Side-chain changes in an antibody Fv designed against a DUF6457 protein

The target is a DUF6457 domain-containing protein from Nocardioidaceae.

Target sequence: MNLQQWTDEVRAALDIEVEPDLRAILDTARDVAHGVERPAAPVTAFLIGYAAGVRGGSVRDIEDVDAAVRNLVPTPPADDA

Starting Fv, with the heavy and light chains each numbered sequentially: VH: QVKLVESGGGVVQPGRSLRLSCEASGFSFSYYLMHWVRQAPGKGLEWVAVIMLNEDDKYYADSVKGRFTISRDNSKNTVFMQMDSLRAEDTAVYYCHRPQYYKRNVAAYWGQGTLVTVSS VL: DIQMTQSPSTLSASVGDRVTITCRASQFTHFDLAWYQQKPGKAPKLLIYKADKLESGVPSRFSGSGSETHFTLTISSLQPDDVATYYCQEDDFGLLTFGQGTKVEIK

This is the structural model for those sequences.
């Protein structure tokens, strides 16, 4: 079973109509793991989903919350010349 | 310039310990997770350990769990690896590695490596 | 644990040939696959990140493609400077796995 199959199975069981953008979710989770700490990745993914759901759960709600969260991840200063 | 300089390698007998150091310069060290990656003579690359930005957030390959401890000191821009209960199969060049940081397309860097030889 | 298997283990080709190296994951990857070049006695050099992004300063004859469990590194026209061992690497939120390597030689 792969990630897409698992996701489809969970969506069916939970009656989730929105099709998640798996690449976007994983990119955010990876940024969080690298820029904060590894356990923060799944916690942040949960918080994004929760906040988007409270707002209505649309694709736009998910994208807006995701963008706000990605802006919180620290960006390192440029390397010295 | 970004530099990573490993030290502390040497020849030791099985069962003994070594401590590796990697001094970093030319970048904001505390913003990056750091790896140790090793390469046995004539063999491929093998990941050994990572330490995240939070110094308590660290992970190991199964082959070294319980024997090796990664740590960092951000005030000295240094990552360490304490290697206990060394075995012959730990013989390798050990590289310190700063991975690419995806949010700001930042280059990956490697040190030149330090050789650890475990033999009787 | 994800296992990364490269094919072939050794590849001999002529200057100017198109060379393709494959990397297969035992489970899906998180789309965060890199390709490294390593010459004897040297540290690895990053060529490709996120499966298909060319690192700055890397010649454009190198390209990457693939997703999930199947990835390729292509050298469109092999040059003598490309004699090296190539490794794929998966990054599992900070945990790395390397392929076993592919040695590229000039015939």
């Amino acid at each position: 079973m792969n990630l897409q199959q698992w996701t489809d199975e969970v969506r069916a069981a939970l009656d989730i109509e929105v099709e998640p953008d798996l690449r976007a979710i994983l990119d955010t989770a990876r940024d969080v793991a690298h820029g904060v700490e590894r356990p923060a990745a799944p916690v942040t993914a949960f918080l994004i989903g929760y906040a988007a759901g409270v707002r209505g759960g649309s694709v736009r709600d998910i994208e807006d919350v995701d963008a706000a969260v990605r802006n919180l991840v620290p960006t390192p200063p440029a390397d010295d010349a | 310039q970004v530099k990573l300089v490993e030290s502390g390698g040497g020849v030791v007998q099985p069962g003994r310990s070594l401590r590796l150091s990697c001094e970093a310069s030319g970048f904001s060290f505390s913003y990056y997770l750091m790896h140790w990656v090793r390469q046995a003579p004539g063999k491929g690359l093998e990941w050994v350990a990572v330490i995240m930005l939070n110094e308590d957030d660290k992970y190991y390959a199964d082959s070294v769990k319980g024997r090796f401890t990664i740590s960092r000191d951000n005030s000295k821009n240094t990552v360490f690896m304490q290697m206990d209960s060394l075995r012959a199969e730990d013989t390798a060049v050990y590289y310190c590695h700063r991975p690419q940081y995806y949010k700001r397309n930042v280059a990956a860097y490697w040190g030149q490596g330090t050789l650890v030889t475990v033999s009787s | 644990d994800i296992q990364m298997t490269q094919s072939p283990s050794t590849l001999s080709a002529s200057v100017g040939d198109r060379v393709t190296i494959t990397c297969r994951a035992s489970q899906f990857t998180h789309f965060d696959l890199a390709w490294y070049q390593q010459k004897p006695g040297k540290a690895p050099k990053l060529l490709i990140y996120k499966a298909d992004k060319l690192e700055s300063g890397v010649p454009s004859r190198f390209s990457g493609s693939g997703s999930e469990t199947h990835f390729t590194l292509t050298i469109s026209s092999l040059q003598p400077d490309d004699v090296a061992t190539y490794y794929c690497q998966e990054d599992d939120f900070g945990l790395l796995t390397f392929g076993q390597g592919t040695k590229v030689e000039i015939k």

All structures and shifts in binding described here are computed predictions, not measurements.

Variant 1 changes heavy R to S at position 98 and heavy Y to N at position 101. R98 forms a salt bridge with target D79, while Y101 rests on target H34, G35 and P76 and hydrogen-bonds to the P74 backbone. The calculation disfavors the pair. S98 has no stable partner, N101 keeps only P76, and heavy Q1, V2 and G26 release the target's C-terminal tail. Losing either the charge or the ring could be responsible.

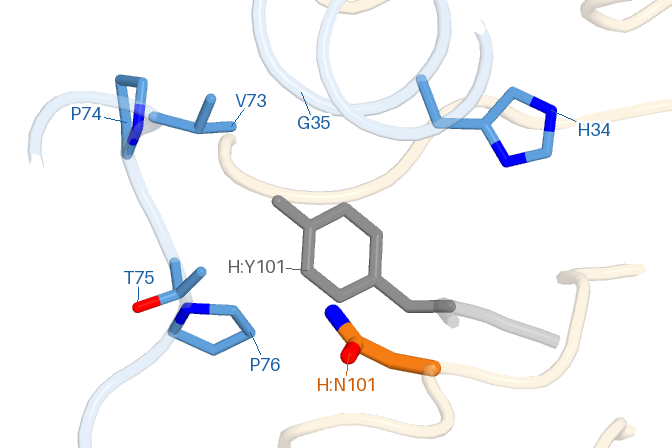
Heavy Y to N at position 101 near target H34, G35, P74 and P76, with the old side chain gray, the new one orange and target residues blue. Here and below, any dashes link polar atoms that lie close in one sampled model; the text follows the consensus of the predictions, so the two can differ.

Variant 2, again from the starting design, changes heavy Y to R at position 102 and light G to M at position 94. Y102 lies against target R30 and H34, and G94 grazes H34. Predicted affinity is about unchanged, so the start remains the current lead. R102 finds no lasting contact, while M94 packs against H34. The gain may offset the loss, or neither may matter much.

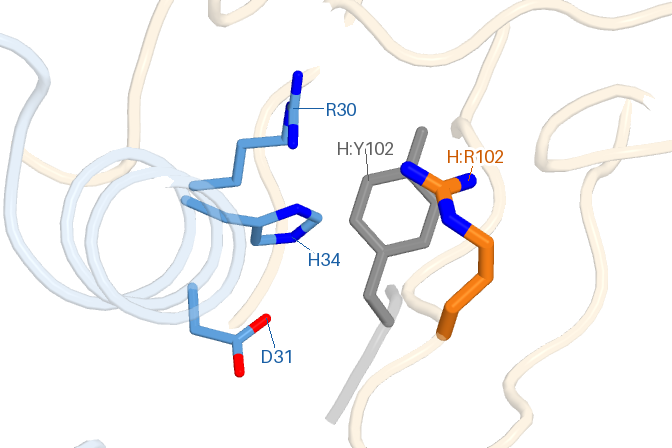
Heavy Y to R at position 102, with target R30, D31 and H34.

Variant 3 changes heavy R to L at position 98 and heavy R to D at position 104. R98 pairs with target D79, and R104 touches target T75 and bonds to the P76 backbone. Predicted affinity decreases sharply. The complex cannot be modelled reliably, so contacts offer no explanation, although replacing positive charge with negative near an acidic tail is plausibly unfavorable.

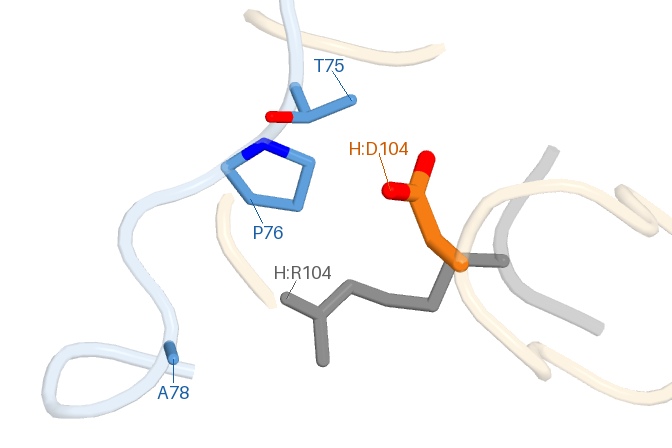
Heavy R to D at position 104, with target T75, P76 and A78.

Variant 4 changes heavy M to E at position 52 and light F to M at position 93. M52 touches target R38, while F93 covers target A29, R30, A33 and R38. The variant ranks lower than the current lead. E52 bonds to the R38 backbone, as heavy D57 no longer does, but sits close to target E37, and M93 loses R30. Charge repulsion and reduced packing are both possible costs.

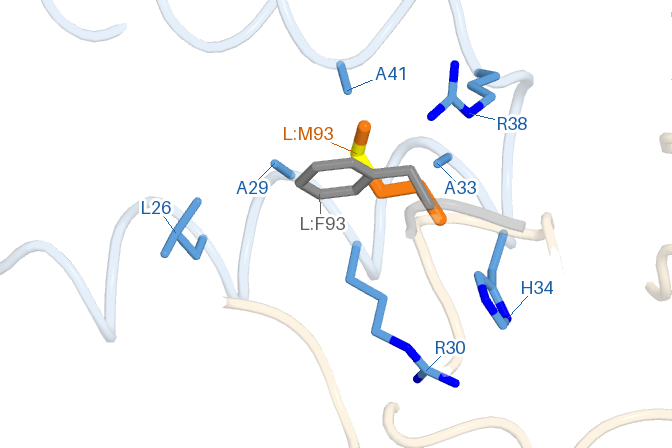
Light F to M at position 93, with target A29, R30, A33 and R38.

Variant 5 changes heavy S to V at position 28 and heavy Y to R at position 31. S28 meets target P77, and Y31 lies along target P74 through P77. The modelled interaction gets weaker. V28 still meets P77, but R31 reaches only P76 and P77, and heavy Y101 and K103 lose backbone bonds to target P74 and V73. A flat ring probably suits this proline-rich stretch better than a flexible, charged chain.

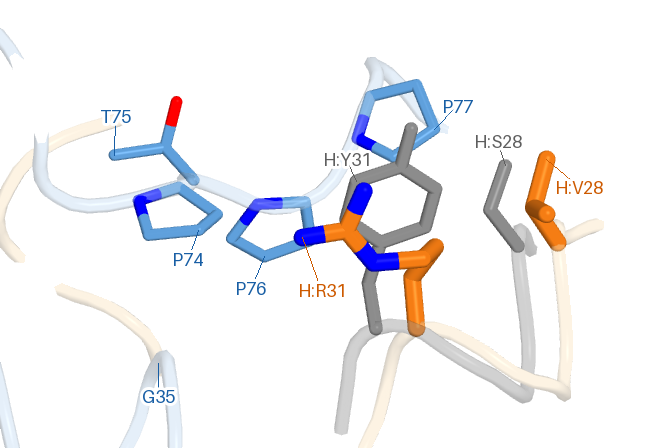
Heavy Y to R at position 31 and S to V at position 28, with target P74 through P77.

Variant 6 changes heavy N to T at position 54 and light D to G at position 32. N54 hydrogen-bonds to target E37, and D32 makes a salt bridge with target R30. This variant scores below the current lead. T54 only brushes E37, and G32 has no persistent contact. Light F31 picks up R30, but that apparently does not make up for the missing polar interactions.

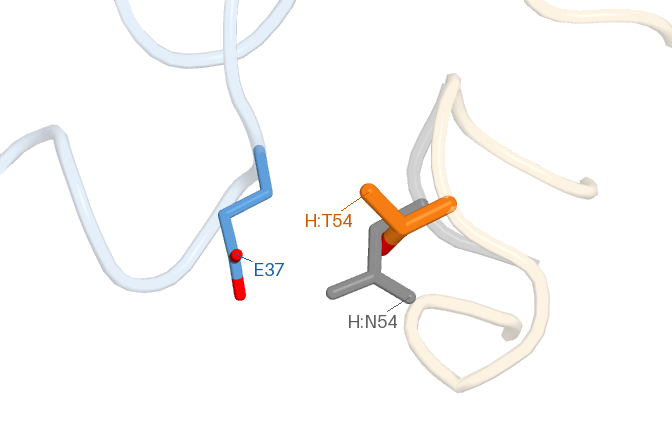
Heavy N to T at position 54, with target E37.

Variant 7 changes heavy D to E at position 57 and light D to Y at position 32. D57 bonds to the target R38 backbone beside the like-charged E37, and D32 pairs with target R30. The calculation finds little difference, and the current lead stays. E57 preserves the backbone bond, while Y32 packs against target L26 and R30 and hydrogen-bonds to L26 and D27. These contacts may substitute for the salt bridge in a way glycine cannot.

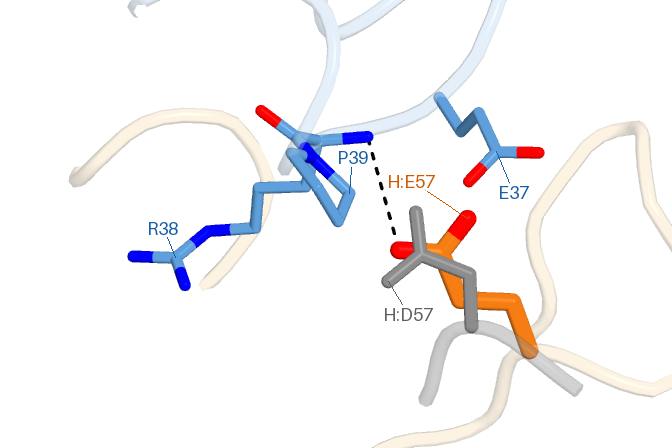
Heavy D to E at position 57, with target E37, R38 and P39.

Variant 8 changes heavy Y to N at position 102 and light F to L at position 93. Y102 rests on target R30 and H34, while F93 covers target A29, R30, A33 and R38 and bonds to R38 through its backbone. Predicted affinity increases, and both changes are carried forward in a new lead. L93 keeps the same contacts, and N102 only skims target R30 and D31. The contacts do not explain the gain, though compact leucine may fit the alanine patch more comfortably.

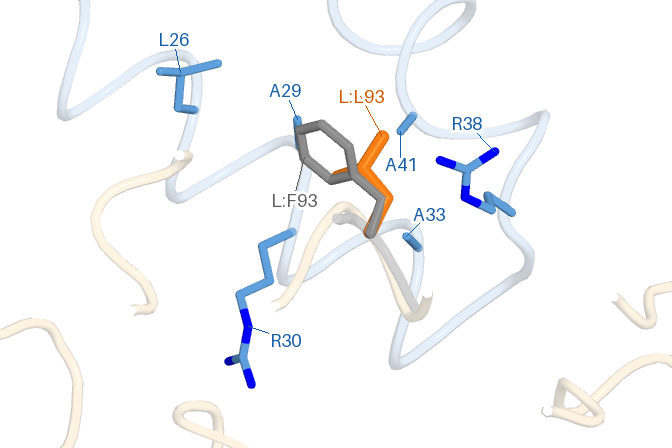
Light F to L at position 93, with target A29, R30, A33 and R38.

Variant 9 changes heavy Y to K at position 59 and light D to N at position 92. Both residues engage target R38, Y59 by packing and D92 by a salt bridge and a backbone hydrogen bond. The calculation strongly disfavors the result. K59 places a positive charge beside R38, and N92 no longer holds the target. The changes probably compound each other, removing the arginine's counter-charge while adding repulsion.

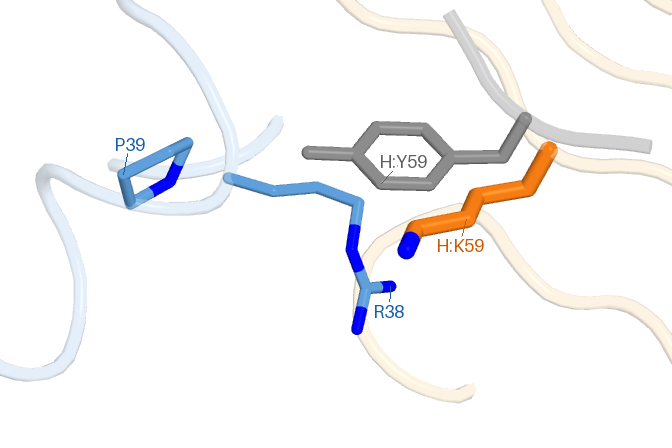
Heavy Y to K at position 59, with target R38 and P39.

Variant 10 changes heavy M to F at position 52 and heavy Y to H at position 109. M52 touches target R38, and Y109 is in marginal contact with target D79. The modelled interaction gets stronger, and this variant becomes the current lead with both changes. F52 spans target A33, E37 and R38, heavy P99 now meets target H34, and H109 has no regular partner. Broader packing by the uncharged ring is the likelier source, although it is not tested alone.

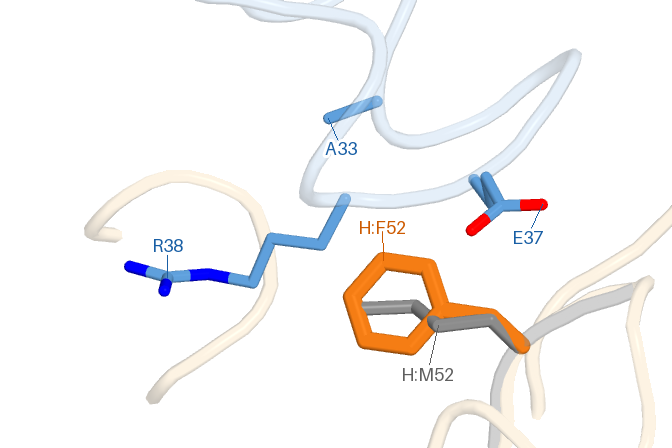
Heavy M to F at position 52, with target A33, E37 and R38.

Variant 11 changes heavy G to L at position 26 and heavy K to N at position 103. G26 shares a backbone hydrogen bond with target D80, while K103 bonds to target T75 and the backbones of R70 and V73. Predicted affinity decreases. L26 retains its bond, but N103 engages target D31 instead, and heavy R104 loses its hold on target P76 and P77. Lysine's reach seems useful for securing the start of the tail.

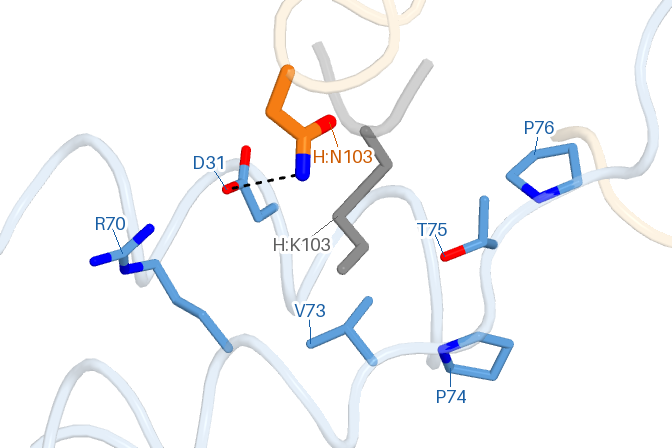
Heavy K to N at position 103, with target D31, R70, V73 and T75.

Variant 12 changes heavy Y to I at position 32 and heavy D to S at position 57. Y32 lies on target P76, and D57 touches target E37 and bonds to the R38 backbone. The variant ranks lower. I32 keeps P76, but neighboring heavy Y31 loses target P74 and T75, and S57 hardly reaches E37. Serine may be too short to make the backbone bond that both aspartate and glutamate provide.

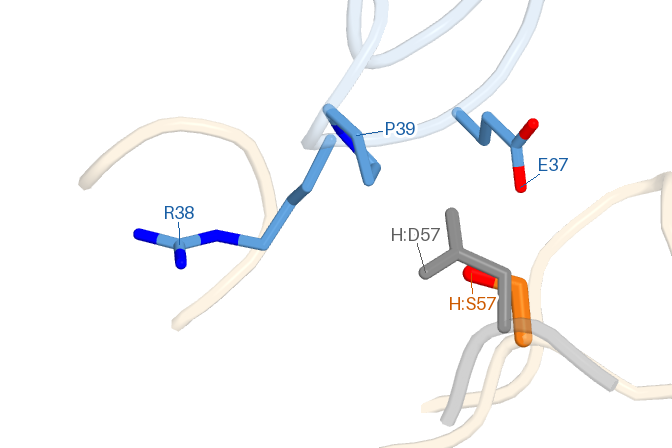
Heavy D to S at position 57, with target E37, R38 and P39.

Variant 13 changes heavy Y to D at position 101 and light L back to F at position 93. In the current lead, Y101 packs against target H34 and P76 and bonds to the D31 backbone, while L93 covers target A29, R30, A33 and R38. The modelled interaction gets weaker. F93 makes the same contacts as leucine, whereas D101 gives up the packing and sits near the like-charged D31. This points toward position 101, though the reversion may contribute.

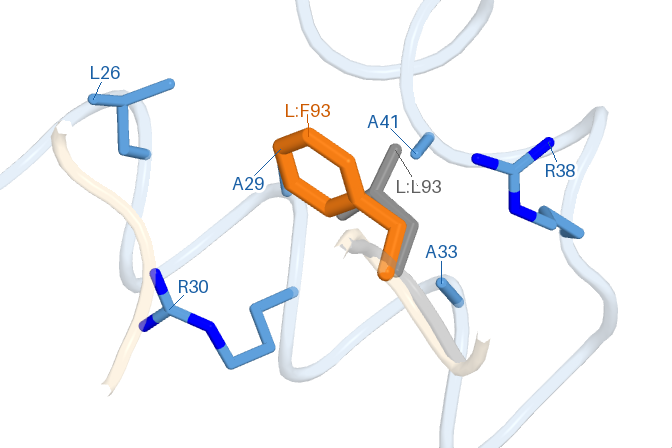
Light L to F at position 93, with target A29, R30, A33 and R38.

Variant 14 changes heavy L to Y at position 53 and heavy Y to R at position 101. L53 touches target G35, and Y101 bridges target H34 and P76. The variant scores far below the current lead. Y53 meets target V36 and bonds to the H34 backbone, and R101 keeps H34 and P76 and bonds to the P74 backbone. These contacts do not account for so large a drop, but every variant that replaces Y101 is disfavored, suggesting its ring matters.

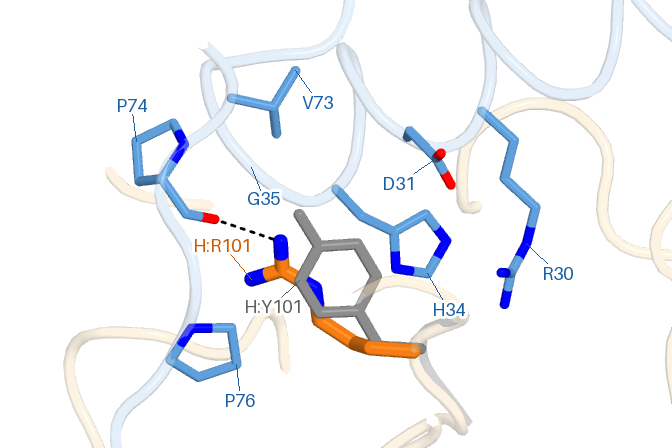
Heavy Y to R at position 101, with target D31, H34, P74 and P76.

Variant 15 changes light D to H at position 91 and light L to I at position 95. D91 now forms a salt bridge with target R30, and L95 packs against target R38. Predicted affinity decreases steeply. Both new residues touch the same partners, but the salt bridge disappears, as does the contact of heavy P99 with target H34. The missing negative charge is the more evident cause, though isoleucine's different branching could also matter.

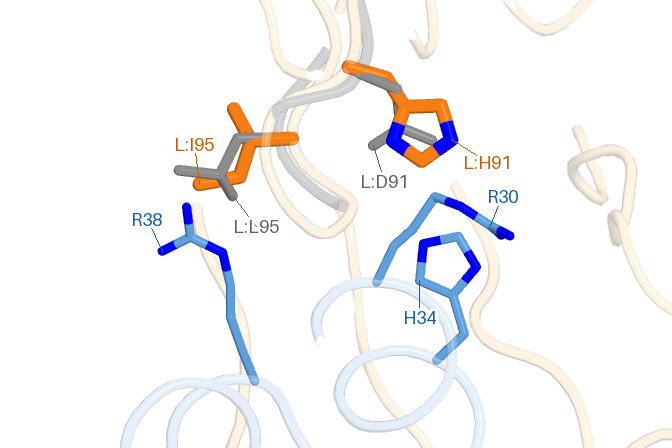
Light D to H at position 91 and L to I at position 95, with target R30, H34 and R38.

Variant 16 changes heavy R to Y at position 98 and light F to W at position 31. R98 pairs with target D79, and F31 lies against target L26. The modelled interaction gets much weaker. W31 meets target R23 instead, Y98 makes no durable contact, and heavy Q1, V2 and G26 let go of target D79 through A81. The same release accompanies serine at position 98, suggesting that the salt bridge anchors the tail.

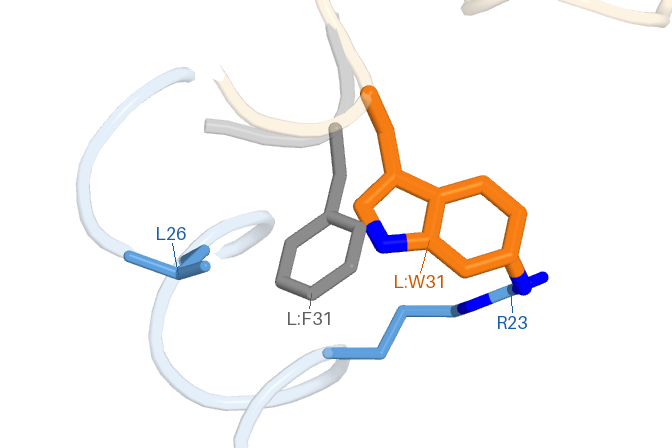
Light F to W at position 31, with target R23 and L26.

Variant 17 changes heavy F to R at position 52 and light F to S at position 28. F52 covers target A33, E37 and R38, and F28 touches target N2 and L3. The variant ranks far lower. No dependable binding arrangement is predicted, leaving the cause uncertain. Both aromatic contacts are removed, and an arginine at position 52 could be repelled by R38.

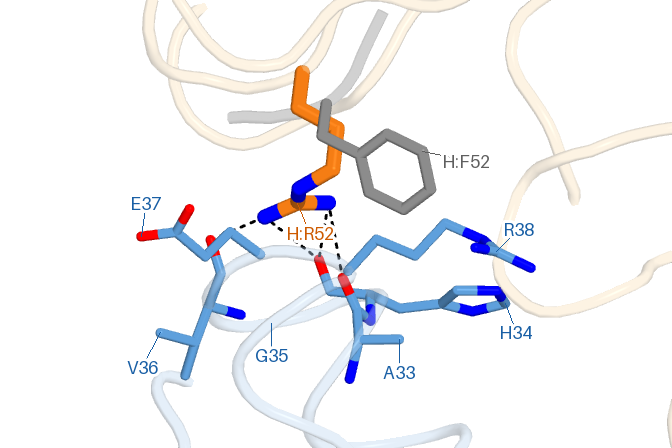
Heavy F to R at position 52, with target A33, E37 and R38.

Variant 18 changes heavy L to R at position 53 and light D to E at position 91. L53 touches target G35, and D91 pairs with target R30. The calculation favors the pair, and both are kept. R53 bonds to the G35 backbone and extends to target P74. E91 retains the salt bridge, packs against R30 and hydrogen-bonds to target H34. Longer reach plausibly helps at either site, and arginine may also suit the exposed carbonyls at the end of the target helix.

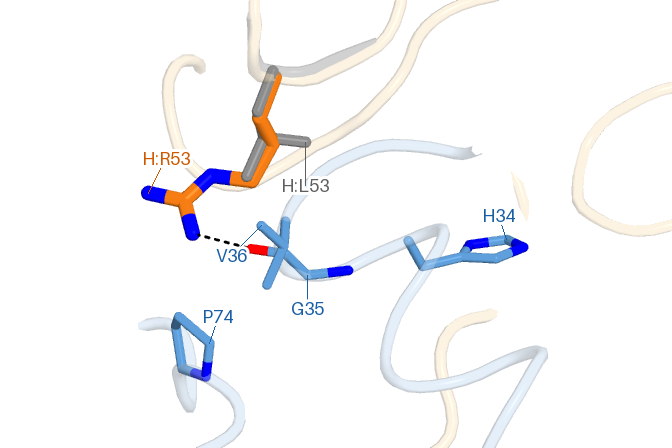
Heavy L to R at position 53, with target H34, G35, V36 and P74.

Variant 18 is the best design overall and ranks far above the start, with a confidently predicted interface. It carries heavy F52, R53, N102 and H109 and light E91 and L93.

Final sequence: VH: QVKLVESGGGVVQPGRSLRLSCEASGFSFSYYLMHWVRQAPGKGLEWVAVIFRNEDDKYYADSVKGRFTISRDNSKNTVFMQMDSLRAEDTAVYYCHRPQYNKRNVAAHWGQGTLVTVSS VL: DIQMTQSPSTLSASVGDRVTITCRASQFTHFDLAWYQQKPGKAPKLLIYKADKLESGVPSRFSGSGSETHFTLTISSLQPDDVATYYCQEEDLGLLTFGQGTKVEIK

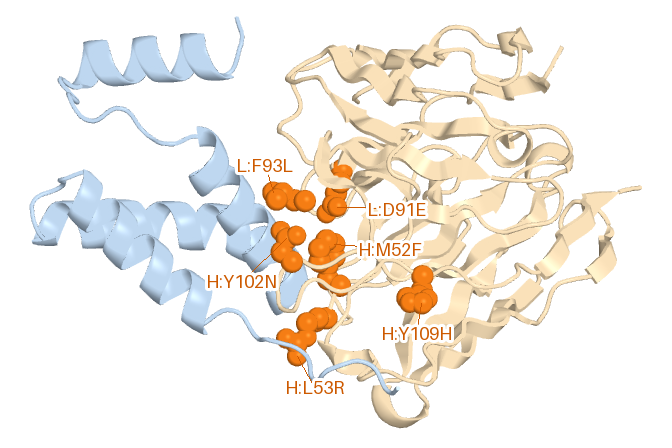
The final complex, with the target pale blue, the binder pale orange and side chains that differ from the start shown as orange spheres.

Since every change is tested in a pair, preferences at single positions are inferences. Around target R30 through R38, the predictions favor acidic partners for the arginines: light E91 for R30 and light D92 for R38. They also favor uncharged packing, with leucine at light 93, phenylalanine at heavy 52 and tyrosine at heavy 59. Hydrogen bonds from heavy R53, N54 and an aspartate or glutamate at heavy 57 hold target G35, E37 and R38. Light 32 appears to accept aspartate or tyrosine, and heavy 102 does not seem to need a ring.

Along the target's tail, the predictions favor tyrosines at heavy 31, 32 and 101 against the prolines, long basic side chains at heavy 103 and 104 for backbone bonds, and arginine at heavy 98 opposite D79. They disfavor removing these rings and salt-bridge partners without compensating contacts, placing positive charge beside target R38, and introducing acids at heavy 52, 101 or 104.